Interviewer: The binder covers a stretch of strands and the loop near the start of its target, NADH dehydrogenase [ubiquinone] 1 alpha subcomplex assembly factor 3.

The target is: MKLFGPRSRPLERREQHLPEQLPVDAYGNGGFRFGGMSHRGSILILPSGVHGWSAVAPADITADSLAQVLEEAADVDMLLVGTGRDLVPVKREVAEALRERGIKHEAMSTGAAVRLFNVMLDERRKFAAAILAVD

The starting minibinder is: NKKKYIIYLNLENEEDYDEEERAEILKEAYEELKEGGTPFVSQEKLIKMILSAVKKGLYSPEEVKEIYKEAGFNGKDDIEYLEREIKKVLQ

Designer: Every structure and effect here is predicted, and none is measured. The binder's short strand pairs with target Ser38, while its first helix rests on target Pro10 and Leu11.

Interviewer: Are tyrosine in place of binder Glu35 and histidine in place of Phe40 likely to strengthen binding?

Designer: No, they are predicted to weaken it. Glu35 has no lasting contact, but Phe40 sits against target Leu18, His39, Val50 and His51. Polar histidine may suit that partly hydrophobic patch poorly, though this candidate cannot be placed reliably.

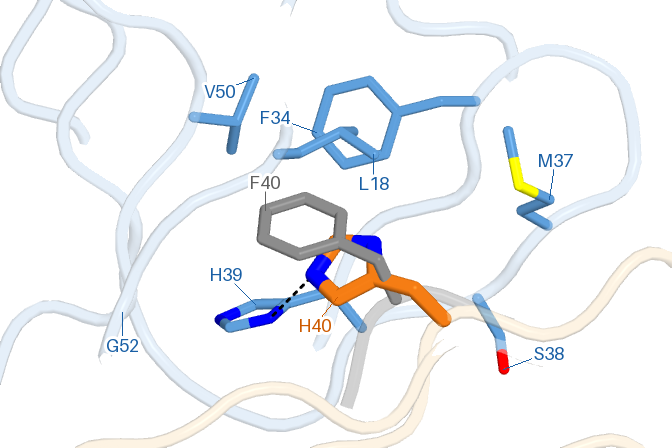
Histidine (new, orange) in place of Phe40 (old, gray), with target Leu18, His39 and Val50 (blue). Throughout, dashed lines are the polar contacts of just the one model drawn; some don't hold up in repeat predictions, and the text doesn't count them.

Interviewer: Do valine in place of Ile7 and serine in place of Asp78 weaken the interaction?

Designer: Yes, in the prediction. Ile7 only grazes the target, whereas Asp78, in the fourth helix, forms a salt bridge with target Arg33. Losing that charge may matter, but the new arrangement is uncertain.

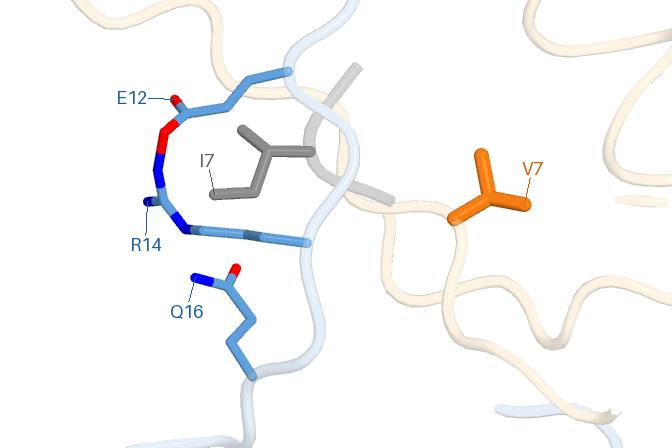
Valine in place of Ile7, overlaid on the earlier pose, with target Glu12, Arg14 and Gln16.

Interviewer: True or false: serine in place of Thr38, lysine in place of Ser42 and isoleucine in place of Asp78 reduce binding.

Designer: True, as modelled. Thr38 originally contacts target His39, Ser42 brushes Met37, and isoleucine cannot keep the Arg33 salt bridge. No dependable pose emerges to separate these effects.

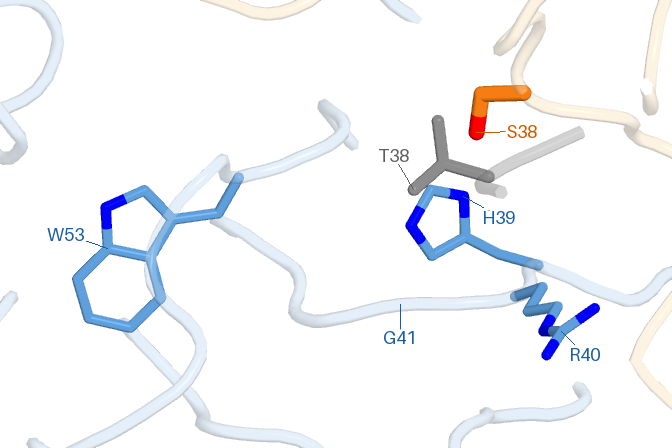
Serine in place of Thr38, with target His39 and Arg40.

Interviewer: Should I expect glycine in place of Tyr5, glutamine in place of Asp16 and tryptophan in place of Glu21 to change binding?

Designer: Expect it to stay about the same. Position 5 loses its backbone hydrogen bond with target Arg14, while the tryptophan settles against target Phe4, Arg7 and Pro10, perhaps compensating. The starting design remains the incumbent.

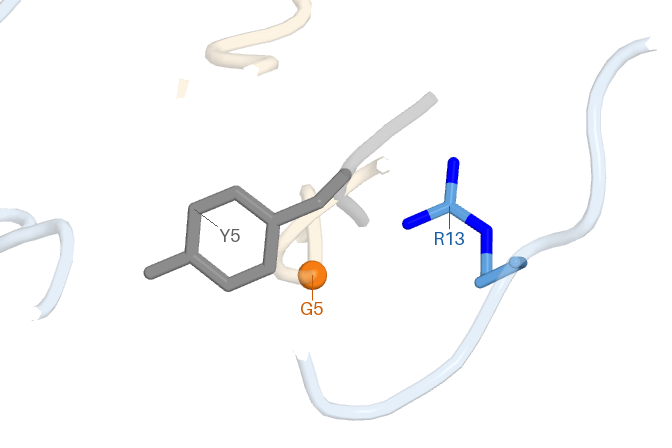
Glycine in place of Tyr5, old binder overlaid on the new pose, with target Arg13.

Interviewer: Are asparagine in place of Ile6 and aspartate in place of Ser42 likely to strengthen binding?

Designer: Yes, predicted binding improves, and both carry forward. Asn6 only skims target Arg14 and Gln16, while Asp42, on the strand, meets target Met37 more fully than serine does. Either could be responsible.

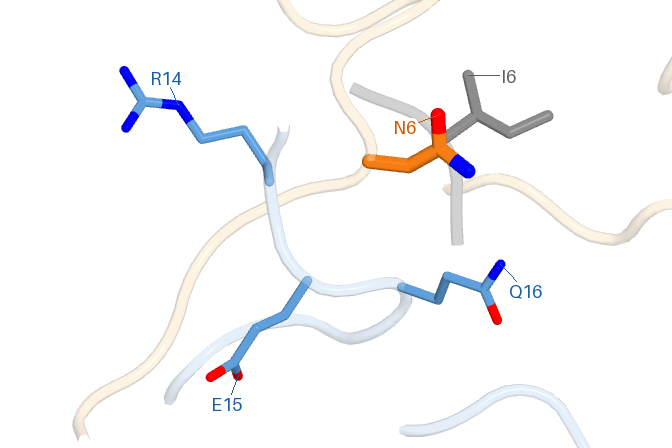
Asparagine in place of Ile6, old binder overlaid on the new pose, with target Arg14 and Gln16.

Interviewer: Do lysine in place of Tyr5, valine in place of Phe40 and proline in place of Asn74 weaken the interaction?

Designer: Yes, the computed interaction is far weaker. The original residues touch target Arg14, the Leu18 patch and Asn29, respectively. Valine may underfill the patch, but the candidate has no trustworthy placement.

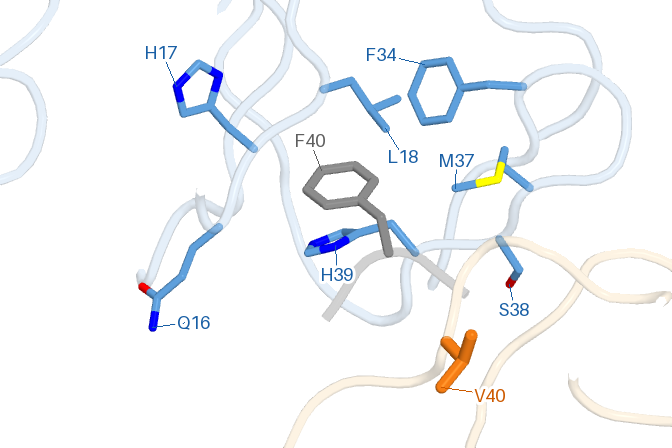
Valine in place of Phe40, overlaid on the earlier pose, with target Leu18, Phe34 and His39.

Interviewer: True or false: with leucine in place of Lys56, the candidate binds less well than the incumbent.

Designer: False; it is predicted to bind better, so leucine stays. Neither residue at this second-helix position steadily touches the target, and binder Glu70 loses a salt bridge with target Arg40. The contacts don't explain the gain.

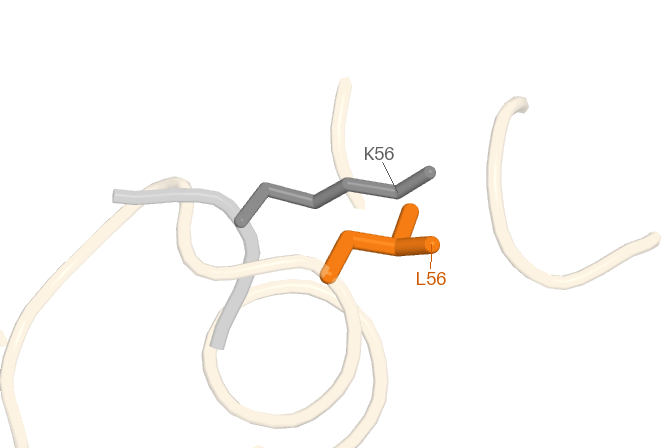
Leucine in place of Lys56, with no target residue close enough to show.

Interviewer: Should I expect phenylalanine in place of Pro39 to leave binding intact?

Designer: Expect a large change for the worse. Pro39 lightly touches target Ser38 and His39, and the candidate finds no convincing pose. Proline's rigidity may shape the loop leading into binder Phe40.

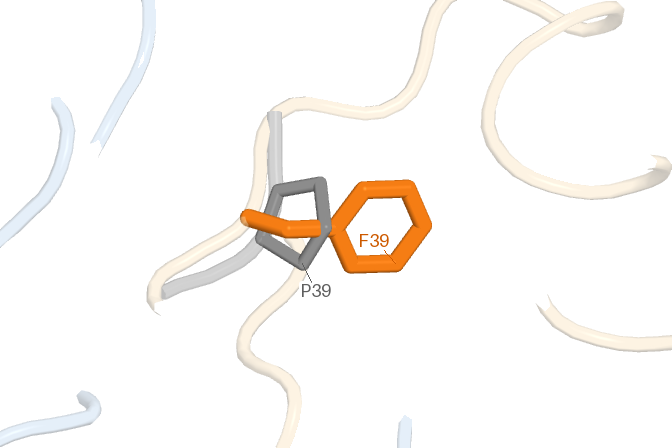
Phenylalanine in place of Pro39, with no target residue close enough to show.

Interviewer: Are histidine in place of binder Leu11, aspartate in place of Gly37 and tyrosine in place of Gln43 likely to strengthen binding?

Designer: No, predicted binding falls sharply. Of the originals, only Gln43 has a firm contact, a backbone hydrogen bond with target Gly36. With the new pose unresolved, the cause is unclear.

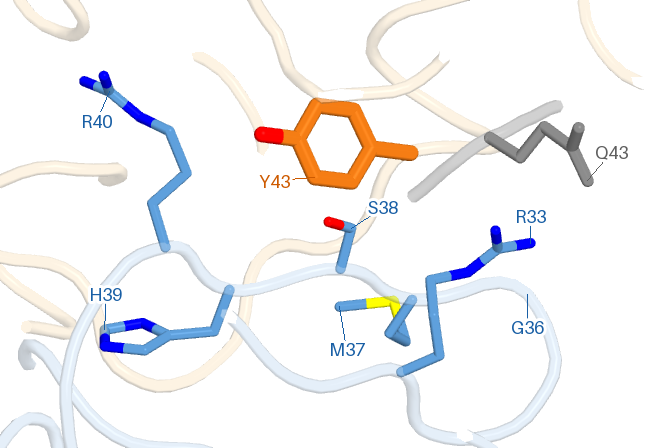
Tyrosine in place of Gln43, overlaid on the earlier pose, with target Gly36, Met37 and Ser38.

Interviewer: Does valine in place of Phe40, alone, weaken the interaction?

Designer: Yes, the modelled interaction weakens. The ring reaches target His17, Leu18, Phe34, His39, Val50 and His51; valine keeps only Leu18 and His39. Binder Leu33 picks up target Arg40, apparently without compensating. Position 40 seems to need bulk as well as hydrophobicity.

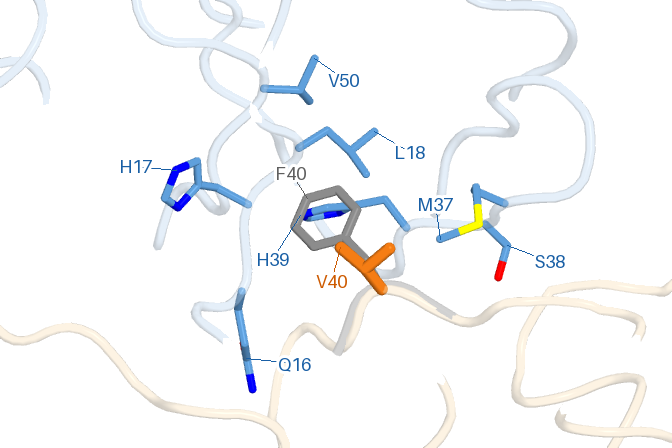
Valine in place of Phe40, with target His17, Leu18, His39 and Val50.

Interviewer: True or false: leucine in place of Glu21, isoleucine in place of Glu24 and tyrosine in place of Phe73 reduce binding.

Designer: True, by a wide predicted margin. In the incumbent, Glu21 hydrogen-bonds to target Ser8, Glu24 leans on Arg7, and Phe73 lies against Arg33 and Ser38. Hydrophobic replacements for the glutamates may suit that polar loop badly, though the new contacts are unknown.

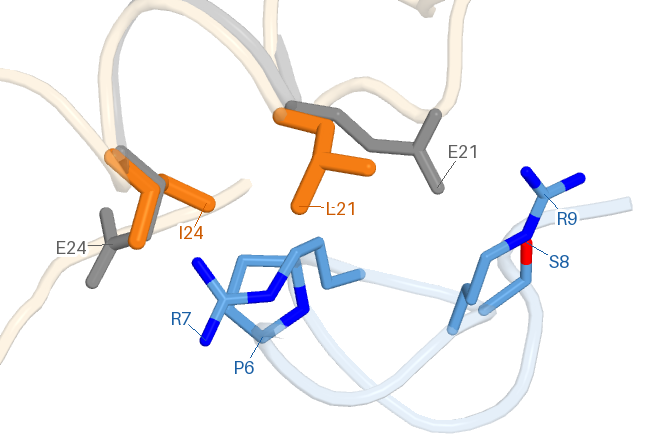
Leucine in place of Glu21 and isoleucine in place of Glu24, overlaid on the earlier pose, with target Arg7 and Ser8.

Interviewer: Should I expect leucine in place of Ile7 and isoleucine in place of Asp42 to change binding?

Designer: Expect it to become much worse. Ile7 grazes target Gln16 and Asp42 rests on Met37. The candidate has no reliable pose, so neither substitution can be singled out.

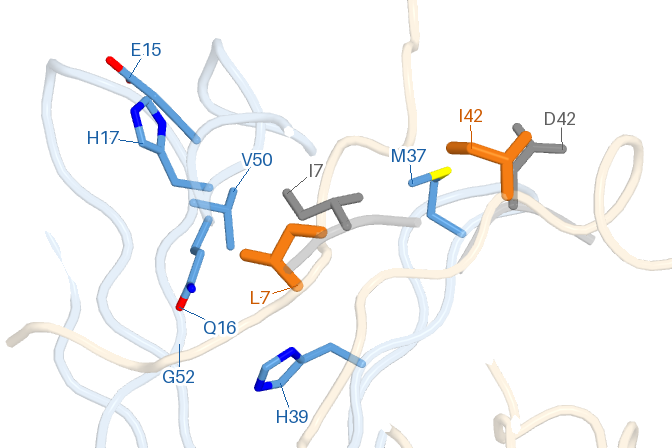
Leucine in place of Ile7 and isoleucine in place of Asp42, overlaid on the earlier pose, with target Gln16 and Met37.

Interviewer: Are tyrosine in place of Ile25, tryptophan in place of Gly72 and tyrosine in place of Asp78 likely to strengthen binding?

Designer: No, weaker binding is predicted. Tyr25 adds a hydrogen bond to target Arg9's backbone, but Tyr78 trades the Arg33 salt bridge for packing. The binder shifts, perhaps to accommodate the bulk, and its Ala71 loses a hydrogen bond to target Ser38.

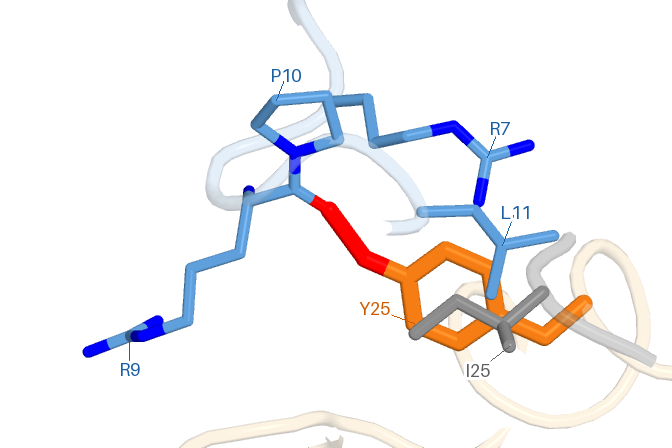
Tyrosine in place of Ile25, with target Arg9, Pro10 and Leu11.

Interviewer: Do isoleucine in place of Asn6, serine in place of Asp42 and glutamate in place of Gln43 weaken the interaction?

Designer: Yes, severely, in the prediction. The incumbent's residues contact target Arg13, Met37 and Gly36, respectively; the candidate's placement is uncertain. Undoing the earlier helpful pair plausibly contributes, as might the glutamate.

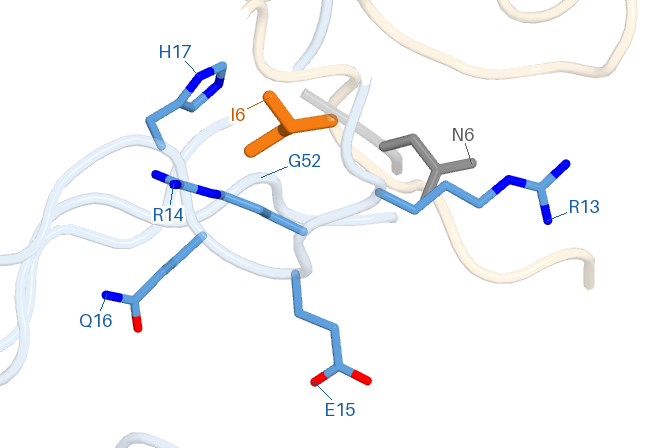
Isoleucine in place of Asn6, with target Arg13, Arg14 and Gln16.

Interviewer: True or false: lysine in place of Tyr5, aspartate in place of binder Glu15 and glutamate in place of Tyr81 reduce binding.

Designer: False; computed binding improves, and all three are kept. Tyr5 contacts target Gln16, whereas Lys5 lies along target Arg13, Arg14 and Glu15, whose acidic side chain may welcome it. Binder Tyr8 gains a backbone hydrogen bond with target Glu12. The other substitutions make no steady contact but could act indirectly.

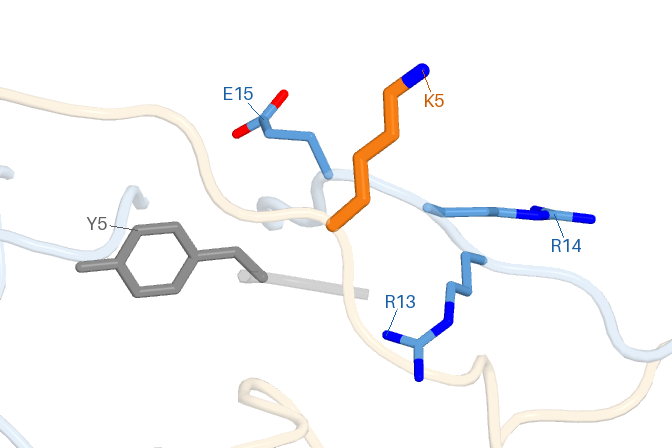
Lysine in place of Tyr5, old binder overlaid on the new pose, with target Arg13, Arg14 and Glu15.

Interviewer: Should I expect valine in place of Ile7, phenylalanine in place of Tyr8 and valine in place of Phe40 to leave binding intact?

Designer: Expect a steep decline. Position 7 still touches target Arg13, but position 8 loses its hold on target Glu12, Arg14 and Gln16, possibly for want of the hydroxyl. Val40 again covers less of its patch.

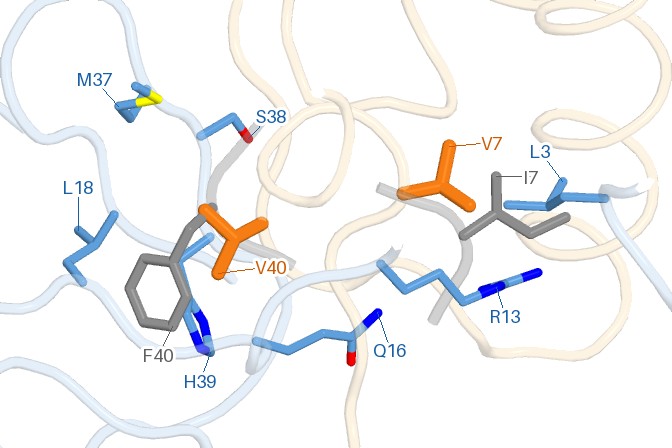
Valine in place of both Phe40 and Ile7, with target Arg13, Leu18 and His39.

Interviewer: Are aspartate in place of Glu19, isoleucine in place of Thr38 and lysine in place of Glu44 likely to strengthen binding?

Designer: Yes, that is the prediction, and they carry forward. Only Ile38 reaches the target, brushing Gln16, while binder Phe40 exchanges contact with Gln16 for Phe34. These small changes offer no clear explanation.

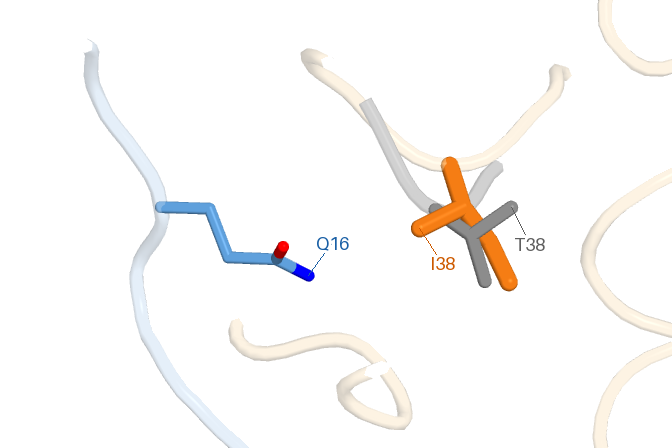
Isoleucine in place of Thr38, with target Gln16.

Interviewer: Which candidate is best overall?

Designer: That last one, predicted to bind far better than the start, with a confidently modelled interface: NKKKKNIYLNLENEDDYDDEERAEILKEAYEELKEGGIPFVDQKKLIKMILSAVKLGLYSPEEVKEIYKEAGFNGKDDIEELEREIKKVLQ

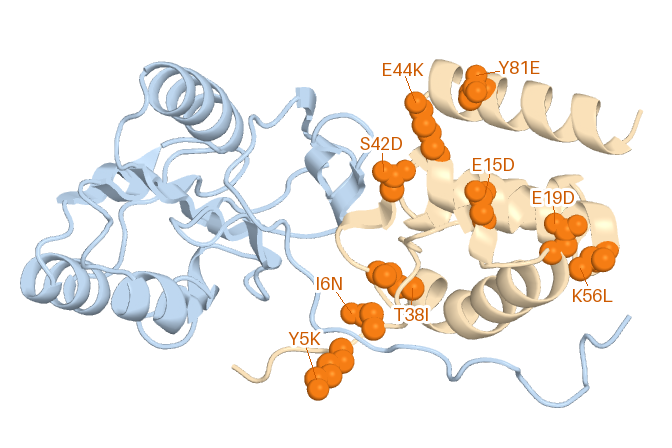
The final complex, target pale blue and binder pale orange, with side chains that differ from the start as orange spheres.

Interviewer: What does this target want from a binder?

Designer: The predictions favor a large hydrophobic ring at binder position 40, against target Leu18, His39 and Val50, with proline just before it. Alongside, binder Val41 and Gln43 make backbone hydrogen bonds with target Ser38 and Gly36. Leucine is favored at 56, despite making no steady contact.

Less certainly, since these positions change in groups, they favor Lys5, Asn6 and Tyr8 along the target's early loop, Asp42 against target Met37, and acidic residues at 21 and 78 facing target Arg9 and Arg33. They argue against shrinking Phe40, putting phenylalanine in place of Pro39 and, more tentatively, removing Asp78's charge or Tyr8's hydroxyl.